# Tuning a nanobody against a DUF2442 domain-containing protein

The starting design is a 120-residue nanobody that lays its CDR3 loop along a strand of the target, a DUF2442 domain-containing protein from Hyphomicrobiales. Every structure and binding effect here is computed rather than measured, so read each as a prediction.

Target sequence: MTSLEFETEEMRPVKAWCTKGEVHVTLADGRTISAPLWWYPFLSGLDEDGLNDIELMYEGIWWSQADEGISVKSMFLGQKMPGAKEPERAA

Starting nanobody: EVQLVESGGGLVQPGGSLTLSCAASGSTFSIYTMAWYRQAPGKKRELVAGIDTDGSTFYMDSVKGRFTISRDNAKNSVYLQMNSLRAEDTAVYYCAAEILRNPVRLRKYWGQGTLVTVSS

In silico complex, binder last:
Amino acid sequence: MTSLEFETEEMRPVKAWCTKGEVHVTLADGRTISAPLWWYPFLSGLDEDGLNDIELMYEGIWWSQADEGISVKSMFLGQKMPGAKEPERAA
Amino acid sequence: EVQLVESGGGLVQPGGSLTLSCAASGSTFSIYTMAWYRQAPGKKRELVAGIDTDGSTFYMDSVKGRFTISRDNAKNSVYLQMNSLRAEDTAVYYCAAEILRNPVRLRKYWGQGTLVTVSS
């Protein structure tokens, strides 16, 4: 909560895309951060077009076809969805 | 679950002003981060302004100094004061409520939108 307030503008997403099993987000301060897609099990049903259909939100990014989203702060802090399991074939 | 209803859109001349309102109903309004987004024809919806639960605000660069977001938790409402309007501000404006269900999962709720037309 506290760190989000001090970093909201710097952590605001300005670009997001998926490639090679990862999601990438460029922040307003110019940094790009990435996370493996397996961190977010709700994405498992999307094809490449759905994975790249991302809306930029105030605190994160949103996948319209999944009706789900993630916070940018959690990507920065290395936090995966509860229940996420690394798939052996994706590694 | 929160439901959002926008109002205050309309036709305005360049240089004019409008105030958009967004009334929330349902559960606890004060725990949501509130934001205004807009979508111009043929463009993706974009964040315009946001206001966090502690009152901290954000504005996109093109509206800084012209738009002011505010919230009134007692009235379950968020407002967007738009001054010095320009033709490029023409869009459907959407109110949104955003919340983290856990540190990772973002949830959002949208209003129906209100049209702002700035004639040039």

Numbering runs sequentially along each chain, without an antibody scheme. Binder Val104 and Leu106 form backbone hydrogen bonds with target Ser71 and Gly69, while binder Arg105 and Arg107 reach the target's acidic Asp67–Glu68 pair. Nearby, the framework and all three CDRs gather around the target's Met57–Glu59 loop. Each candidate modifies the best design so far, called the parent sequence.

## 1. Arg105Ser + Arg107Lys

With Arg105Ser + Arg107Lys installed, the nanobody is predicted to bind about equally well. Both salt bridges to target Glu68 disappear, but the serine hydrogen-bonds to it and the lysine keeps hold of target Asp67. Glu68 apparently does not need a charged partner. The parent sequence stays.

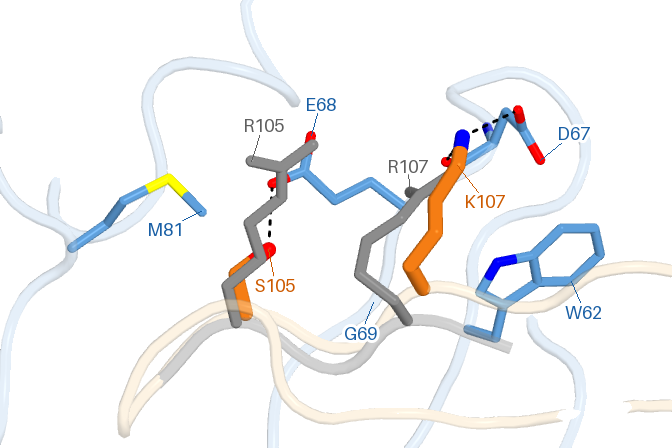
Arg105Ser + Arg107Lys, with old side chains in gray, new ones in orange, and target residues including Asp67 and Glu68 in blue. In every panel, a dashed line is a polar contact in that particular model; the text counts only contacts that most of the models share.

## 2. Arg105Gln + Leu106Met

The Arg105Gln + Leu106Met change increases predicted affinity. Glutamine replaces the salt bridge to target Glu68 with a hydrogen bond and rests against target Met81. Methionine preserves the backbone pairing, while its packing shifts from target Gly60 and Gly69 to Glu59 and Ser71. Either could explain the gain, and both enter the parent sequence.

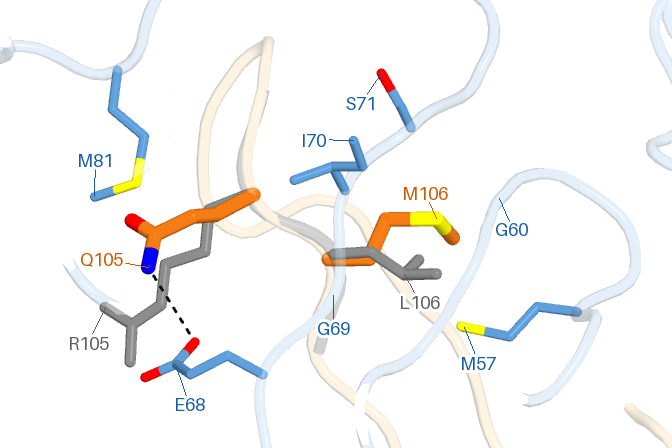
Arg105Gln + Leu106Met with target Met57, Glu68, Ser71 and Met81.

## 3. Arg101His + Arg107Phe

Per the model, Arg101His + Arg107Phe probably lowers affinity. Binder position 101 has no lasting contact either way, so suspicion falls on 107. Phenylalanine leans on target Glu68 but cannot supply arginine's salt bridges or its hydrogen bond to the target's Asp67 backbone. Neither change is kept.

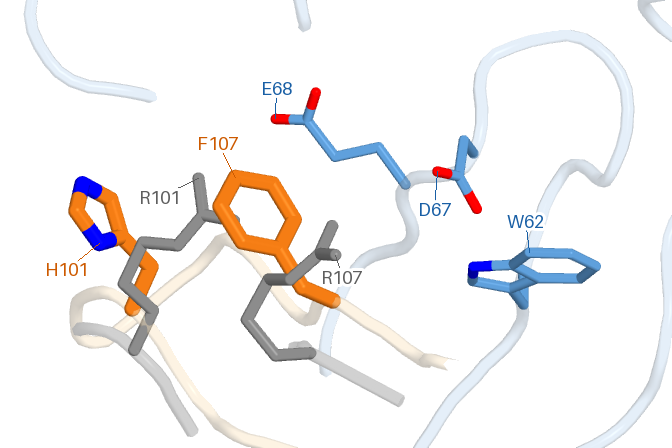
Arg101His + Arg107Phe with target Trp62, Asp67 and Glu68.

## 4. Asp52Tyr + Phe58Asp

The model says Asp52Tyr + Phe58Asp greatly weakens the interface. The tyrosine removes a negative charge beside target Glu59, and the aspartate gains a salt bridge to target Arg12. However, that acid replaces a hydrophobic ring and sits near target Glu9. Repulsion may contribute, though the contacts do not fully explain so large a loss.

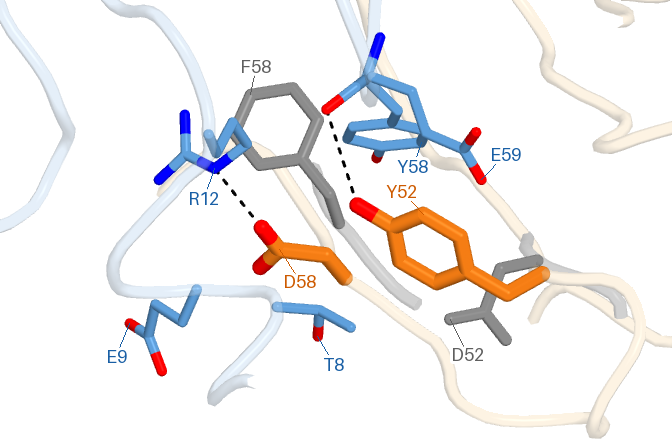
Asp52Tyr + Phe58Asp with target Glu9, Arg12, Tyr58 and Glu59.

## 5. Gln105Trp + Met106Glu

For Gln105Trp + Met106Glu, the computed effect is strongly unfavorable. No reliable binding pose emerges, so the new contacts are unknown. Putting a charge where methionine meets target Met57 and Ile70 could be costly, as could the tryptophan's bulk.

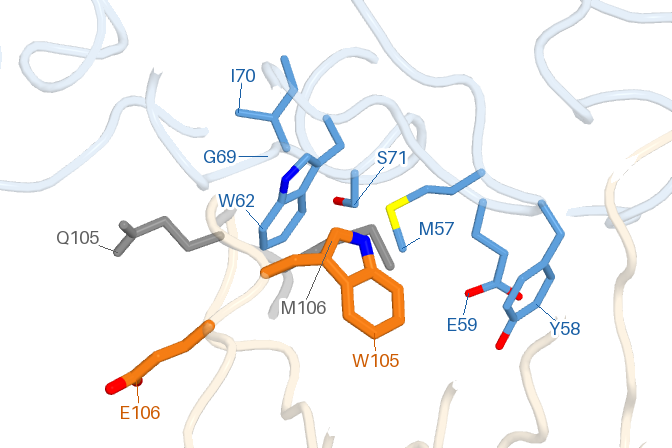
Gln105Trp + Met106Glu with target Met57, Glu59, Gly69 and Ile70.

## 6. Phe58Glu + Pro103Asn

The modelled interface after Phe58Glu + Pro103Asn is plausibly less stable. Glutamate hydrogen-bonds to the backbone of target Glu9, but again brings two negative charges together. Asparagine loses the backbone hydrogen bond that proline makes to target Ser71. Either may hurt, and the parent sequence stands.

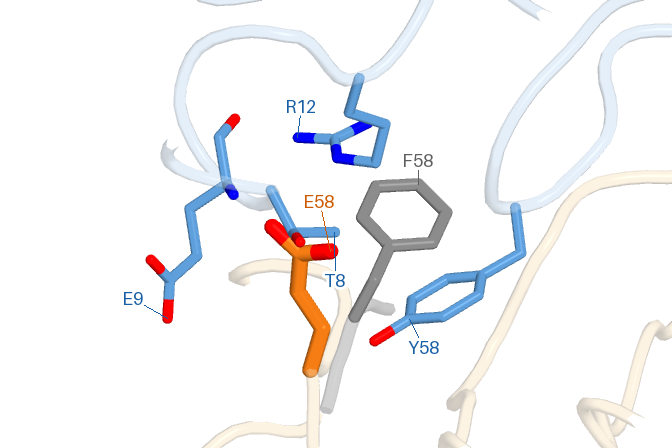
Phe58Glu with target Thr8, Glu9, Arg12 and Tyr58.

## 7. Pro103Tyr + Val104Lys

With Pro103Tyr + Val104Lys installed, the nanobody is expected to be a far poorer binder, and it cannot be placed with confidence. In the parent sequence, Val104 nestles among target Tyr40, Ile70 and Met81. A long, charged lysine probably suits those neighbors badly, although replacing proline may also disturb the loop.

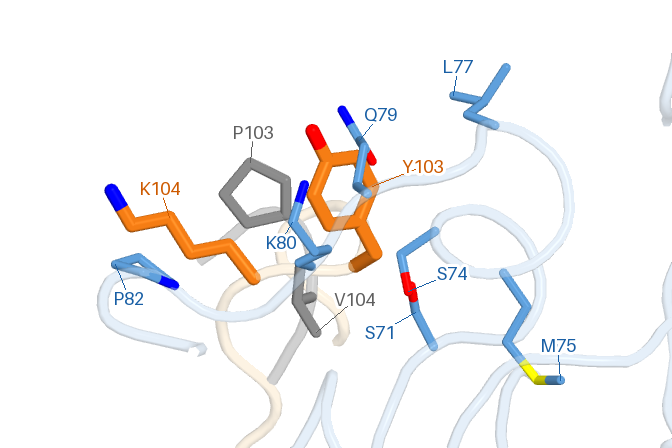
Pro103Tyr + Val104Lys laid onto the parent's pose, with target Ser71, Ser74, Gln79 and Lys80.

## 8. Phe58Leu + Lys108Arg

The Phe58Leu + Lys108Arg change raises predicted affinity. Leucine touches target Arg12 and Tyr58 as phenylalanine does. Arginine likewise retains lysine's salt bridge to target Glu55 and its packing against target Met57 and Trp62. Such similar contacts leave the gain unexplained. Both changes join the parent sequence.

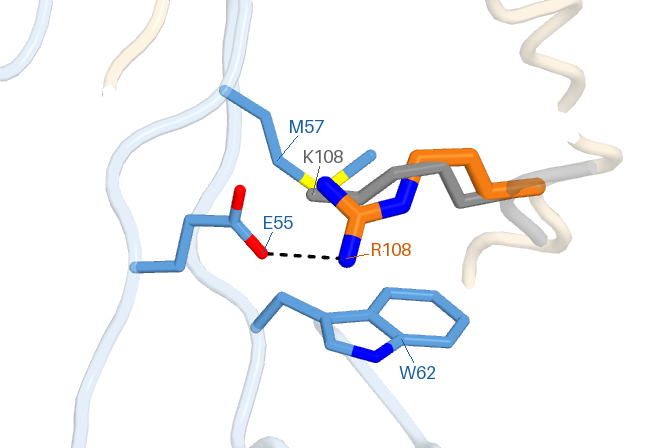
Lys108Arg with target Glu55, Met57 and Trp62.

## 9. Thr33Asn + Arg107Lys + Arg108Val

According to the model, Thr33Asn + Arg107Lys + Arg108Val probably boosts affinity. Asparagine adds a hydrogen bond to target Glu59. The parent's Arg107 by now only grazes target Trp62, and lysine restores the salt bridge and hydrogen bond to target Asp67. Valine gives up the bridge to target Glu55 but still covers Met57 and Trp62, suggesting that nonpolar contact suffices there. All three carry forward, with their individual contributions unresolved.

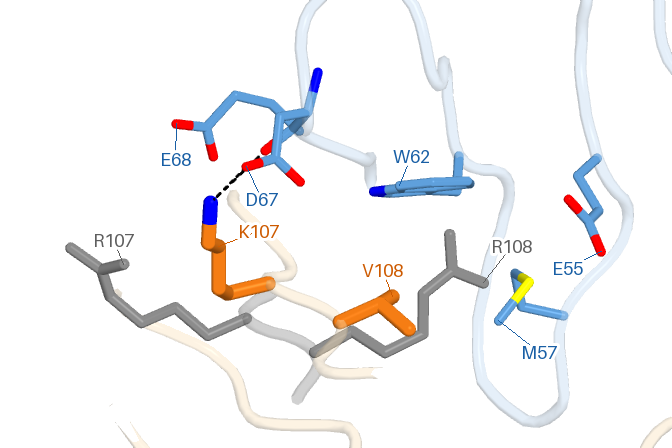
Arg107Lys + Arg108Val with target Glu55, Met57, Trp62 and Asp67.

## 10. Ser56Leu + Ile99Pro

The model indicates that Ser56Leu + Ile99Pro weakens the interface. Neither position makes much contact before or after, but binder Leu100 comes away from target Ser71. Proline restricts the backbone and may reshape CDR3. The candidate is set aside.

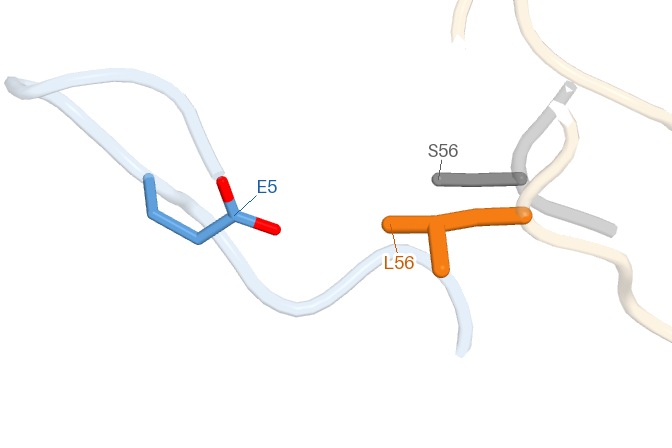
Ser56Leu with target Glu5.

## 11. Ser56Val + Val108Tyr

The predicted effect of Ser56Val + Val108Tyr is unfavorable. Binder position 56 remains peripheral. Tyrosine keeps valine's packing partners and hydrogen-bonds to the backbone of target Gly60, but other contacts slip, including binder Asn33 against target Tyr58. Accommodating the larger ring may cost more than the new bond returns.

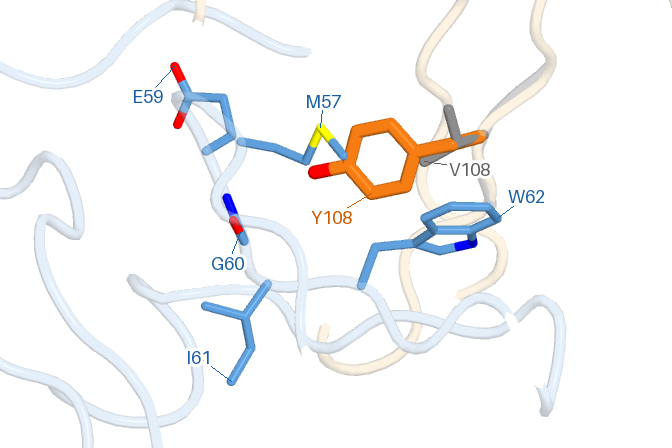
Val108Tyr with target Met57, Gly60 and Trp62.

## 12. Ile51Asp + Asp52Phe + Gln105Thr

After Ile51Asp + Asp52Phe + Gln105Thr, the computed interface is plausibly less stable. Phenylalanine settles against target Tyr58, while the new aspartate finds no steady partner. Threonine, shorter than glutamine, loses the hydrogen bond to target Glu68 and the contact with target Phe42. Binder Glu98 also loses its bonds to the target backbone, so several causes are possible.

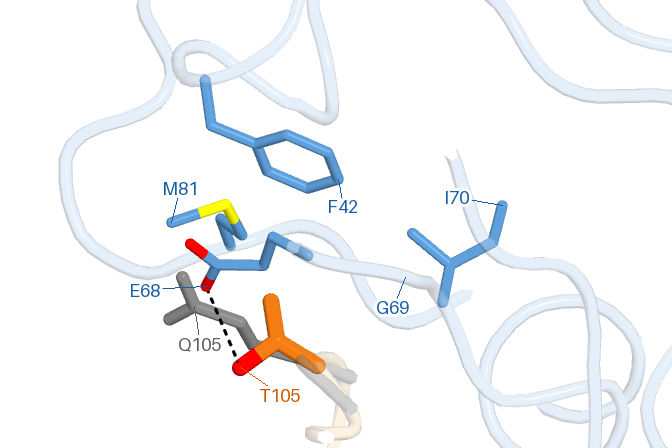
Gln105Thr with target Phe42, Glu68 and Met81.

## 13. Asn102Glu + Val108Ala

Carrying Asn102Glu + Val108Ala, the nanobody is predicted to bind much less well. Glutamate only brushes target Pro82, where asparagine sits snugly. Alanine still reaches target Met57 and Trp62, but binder Trp110 loses touch with the latter. Thinner hydrophobic cover may matter, though the contacts hardly account for the size of the drop.

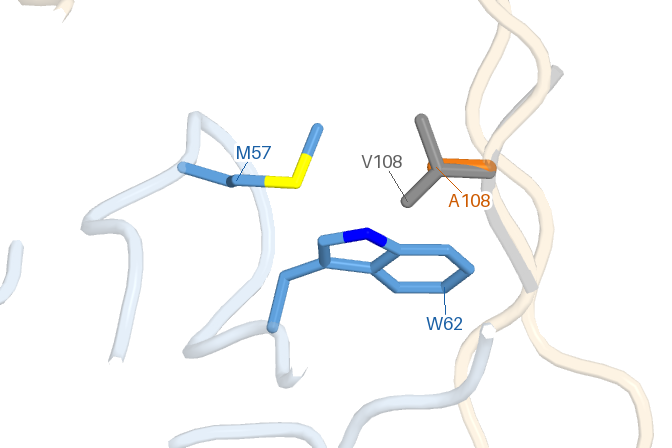
Val108Ala with target Met57 and Trp62.

## 14. Asn33Lys + Asp54Trp + Glu98Lys

The Asn33Lys + Asp54Trp + Glu98Lys change decreases modelled affinity. Binder Lys33 and Lys98 form salt bridges with target Glu7 and Glu59 respectively, and the tryptophan makes no lasting contact. Hydrogen bonds from binder Glu98 and Tyr37 to the target loop's backbone vanish, suggesting that charge pairing does not make up for them.

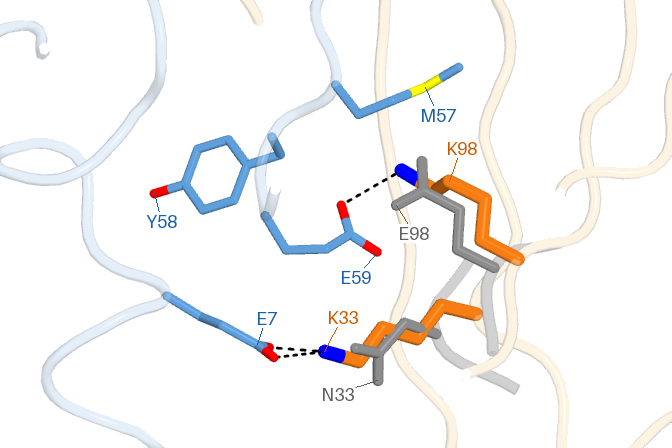
Asn33Lys + Glu98Lys with target Glu7, Met57, Tyr58 and Glu59.

## 15. Asn33Pro + Ile99Arg

Per the model, Asn33Pro + Ile99Arg probably leaves affinity about the same. Proline lies against target Tyr58 and Glu59 without asparagine's hydrogen bond, and arginine finds no regular partner. That bond seems replaceable when packing survives. The parent sequence is retained.

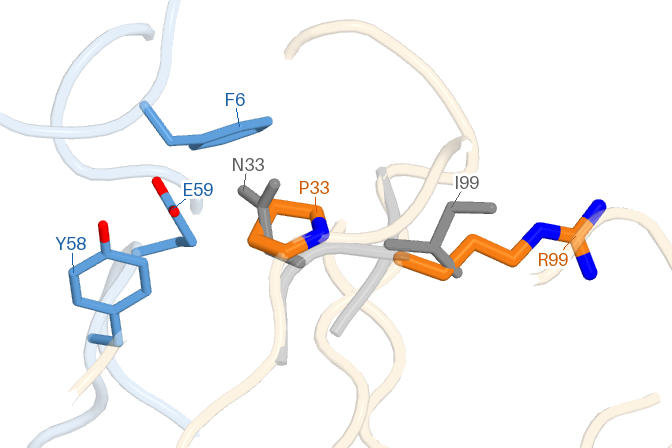
Asn33Pro + Ile99Arg with target Phe6, Tyr58 and Glu59.

## 16. Asn33Arg + Asp52Glu

The model says Asn33Arg + Asp52Glu weakens the interface. Arginine merely skims target Tyr58 and Glu59, and the new glutamate has no steady contact. Binder Glu98 also lets go of target Tyr58. As with lysine, a long basic side chain at binder position 33 may fit this loop poorly.

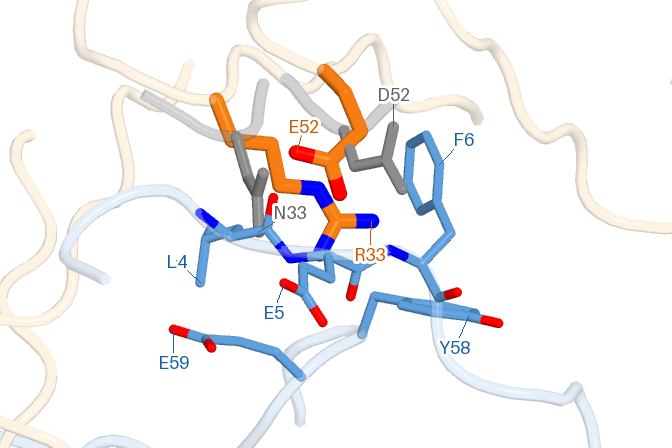
Asn33Arg + Asp52Glu with target Phe6, Tyr58 and Glu59.

## 17. Glu98Leu + Met106Trp

For Glu98Leu + Met106Trp, the predicted effect on binding is very unfavorable. Tryptophan touches a broader stretch of the target, including Ile61 and Trp62. Yet leucine cannot reproduce glutamate's hydrogen bonds, and binder Asn33 loses target Tyr58 and Glu59. The extra contacts may reflect a distorted fit around the bulky ring.

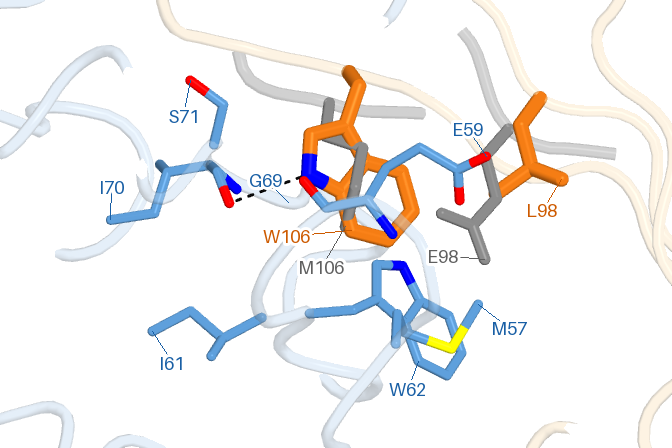
Glu98Leu + Met106Trp with target Met57, Glu59, Ile61 and Trp62.

## 18. Leu100Val + Val104Trp

The modelled interface after Leu100Val + Val104Trp is plausibly far less stable. The shorter side chain at binder position 100 loses target Glu59. Tryptophan keeps the backbone bond to target Ser71 but leaves the site by target Tyr40 and Ser74 for Phe42 and Pro82, suggesting it is too large for valine's niche. Neither change is kept.

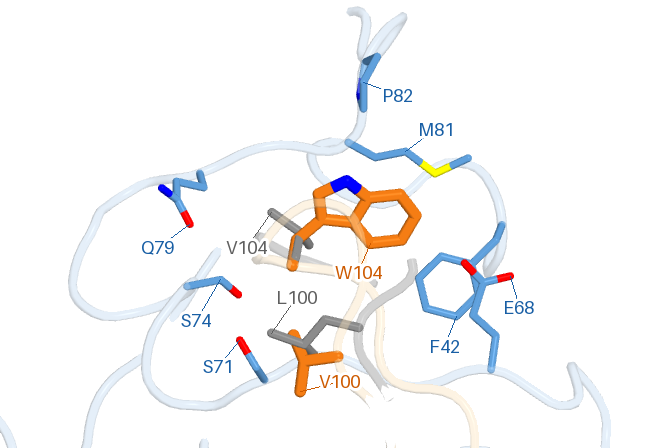
Leu100Val + Val104Trp with target Phe42, Ser71, Met81 and Pro82.

## What this target wants from a binder

The best design is candidate 9, which is predicted to bind far better than the start and has a confidently modelled interface. It carries Thr33Asn + Phe58Leu + Arg105Gln + Leu106Met + Arg107Lys + Lys108Val.

Final sequence: EVQLVESGGGLVQPGGSLTLSCAASGSTFSIYNMAWYRQAPGKKRELVAGIDTDGSTLYMDSVKGRFTISRDNAKNSVYLQMNSLRAEDTAVYYCAAEILRNPVQMKVYWGQGTLVTVSS

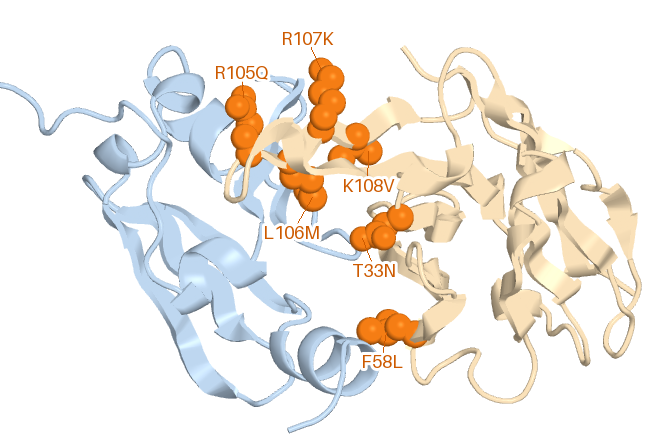
The final complex, with the target in pale blue, the binder in pale orange, and side chains that differ from the start as orange spheres.

The predictions favor a CDR3 whose backbone pairs with target Gly69 and Ser71. Along it, they prefer proline at 103, a compact hydrophobic valine at 104 and a flexible, nonpolar methionine at 106. Glutamine at 105 both packs and hydrogen-bonds to target Glu68, while lysine at 107 pairs with target Asp67. Valine at 108 covers target Met57 and Trp62 without needing a charge.

Around target Tyr58, the predictions favor leucine at binder position 58, a compact residue at 33, and the hydrogen bonds that binder Tyr37 and Glu98 make to the target backbone, despite the like charge of target Glu59 nearby.

Because changes come in groups, each preference is an inference. With that caution, the predictions argue against acids at binder positions 58 and 106, tryptophan at 104 or 106, lysine at 104, long basic residues at 33, alanine or tyrosine at 108, and replacing Glu98. They favor side chains that fit their sites while leaving the hydrogen bonds to the target's backbone intact.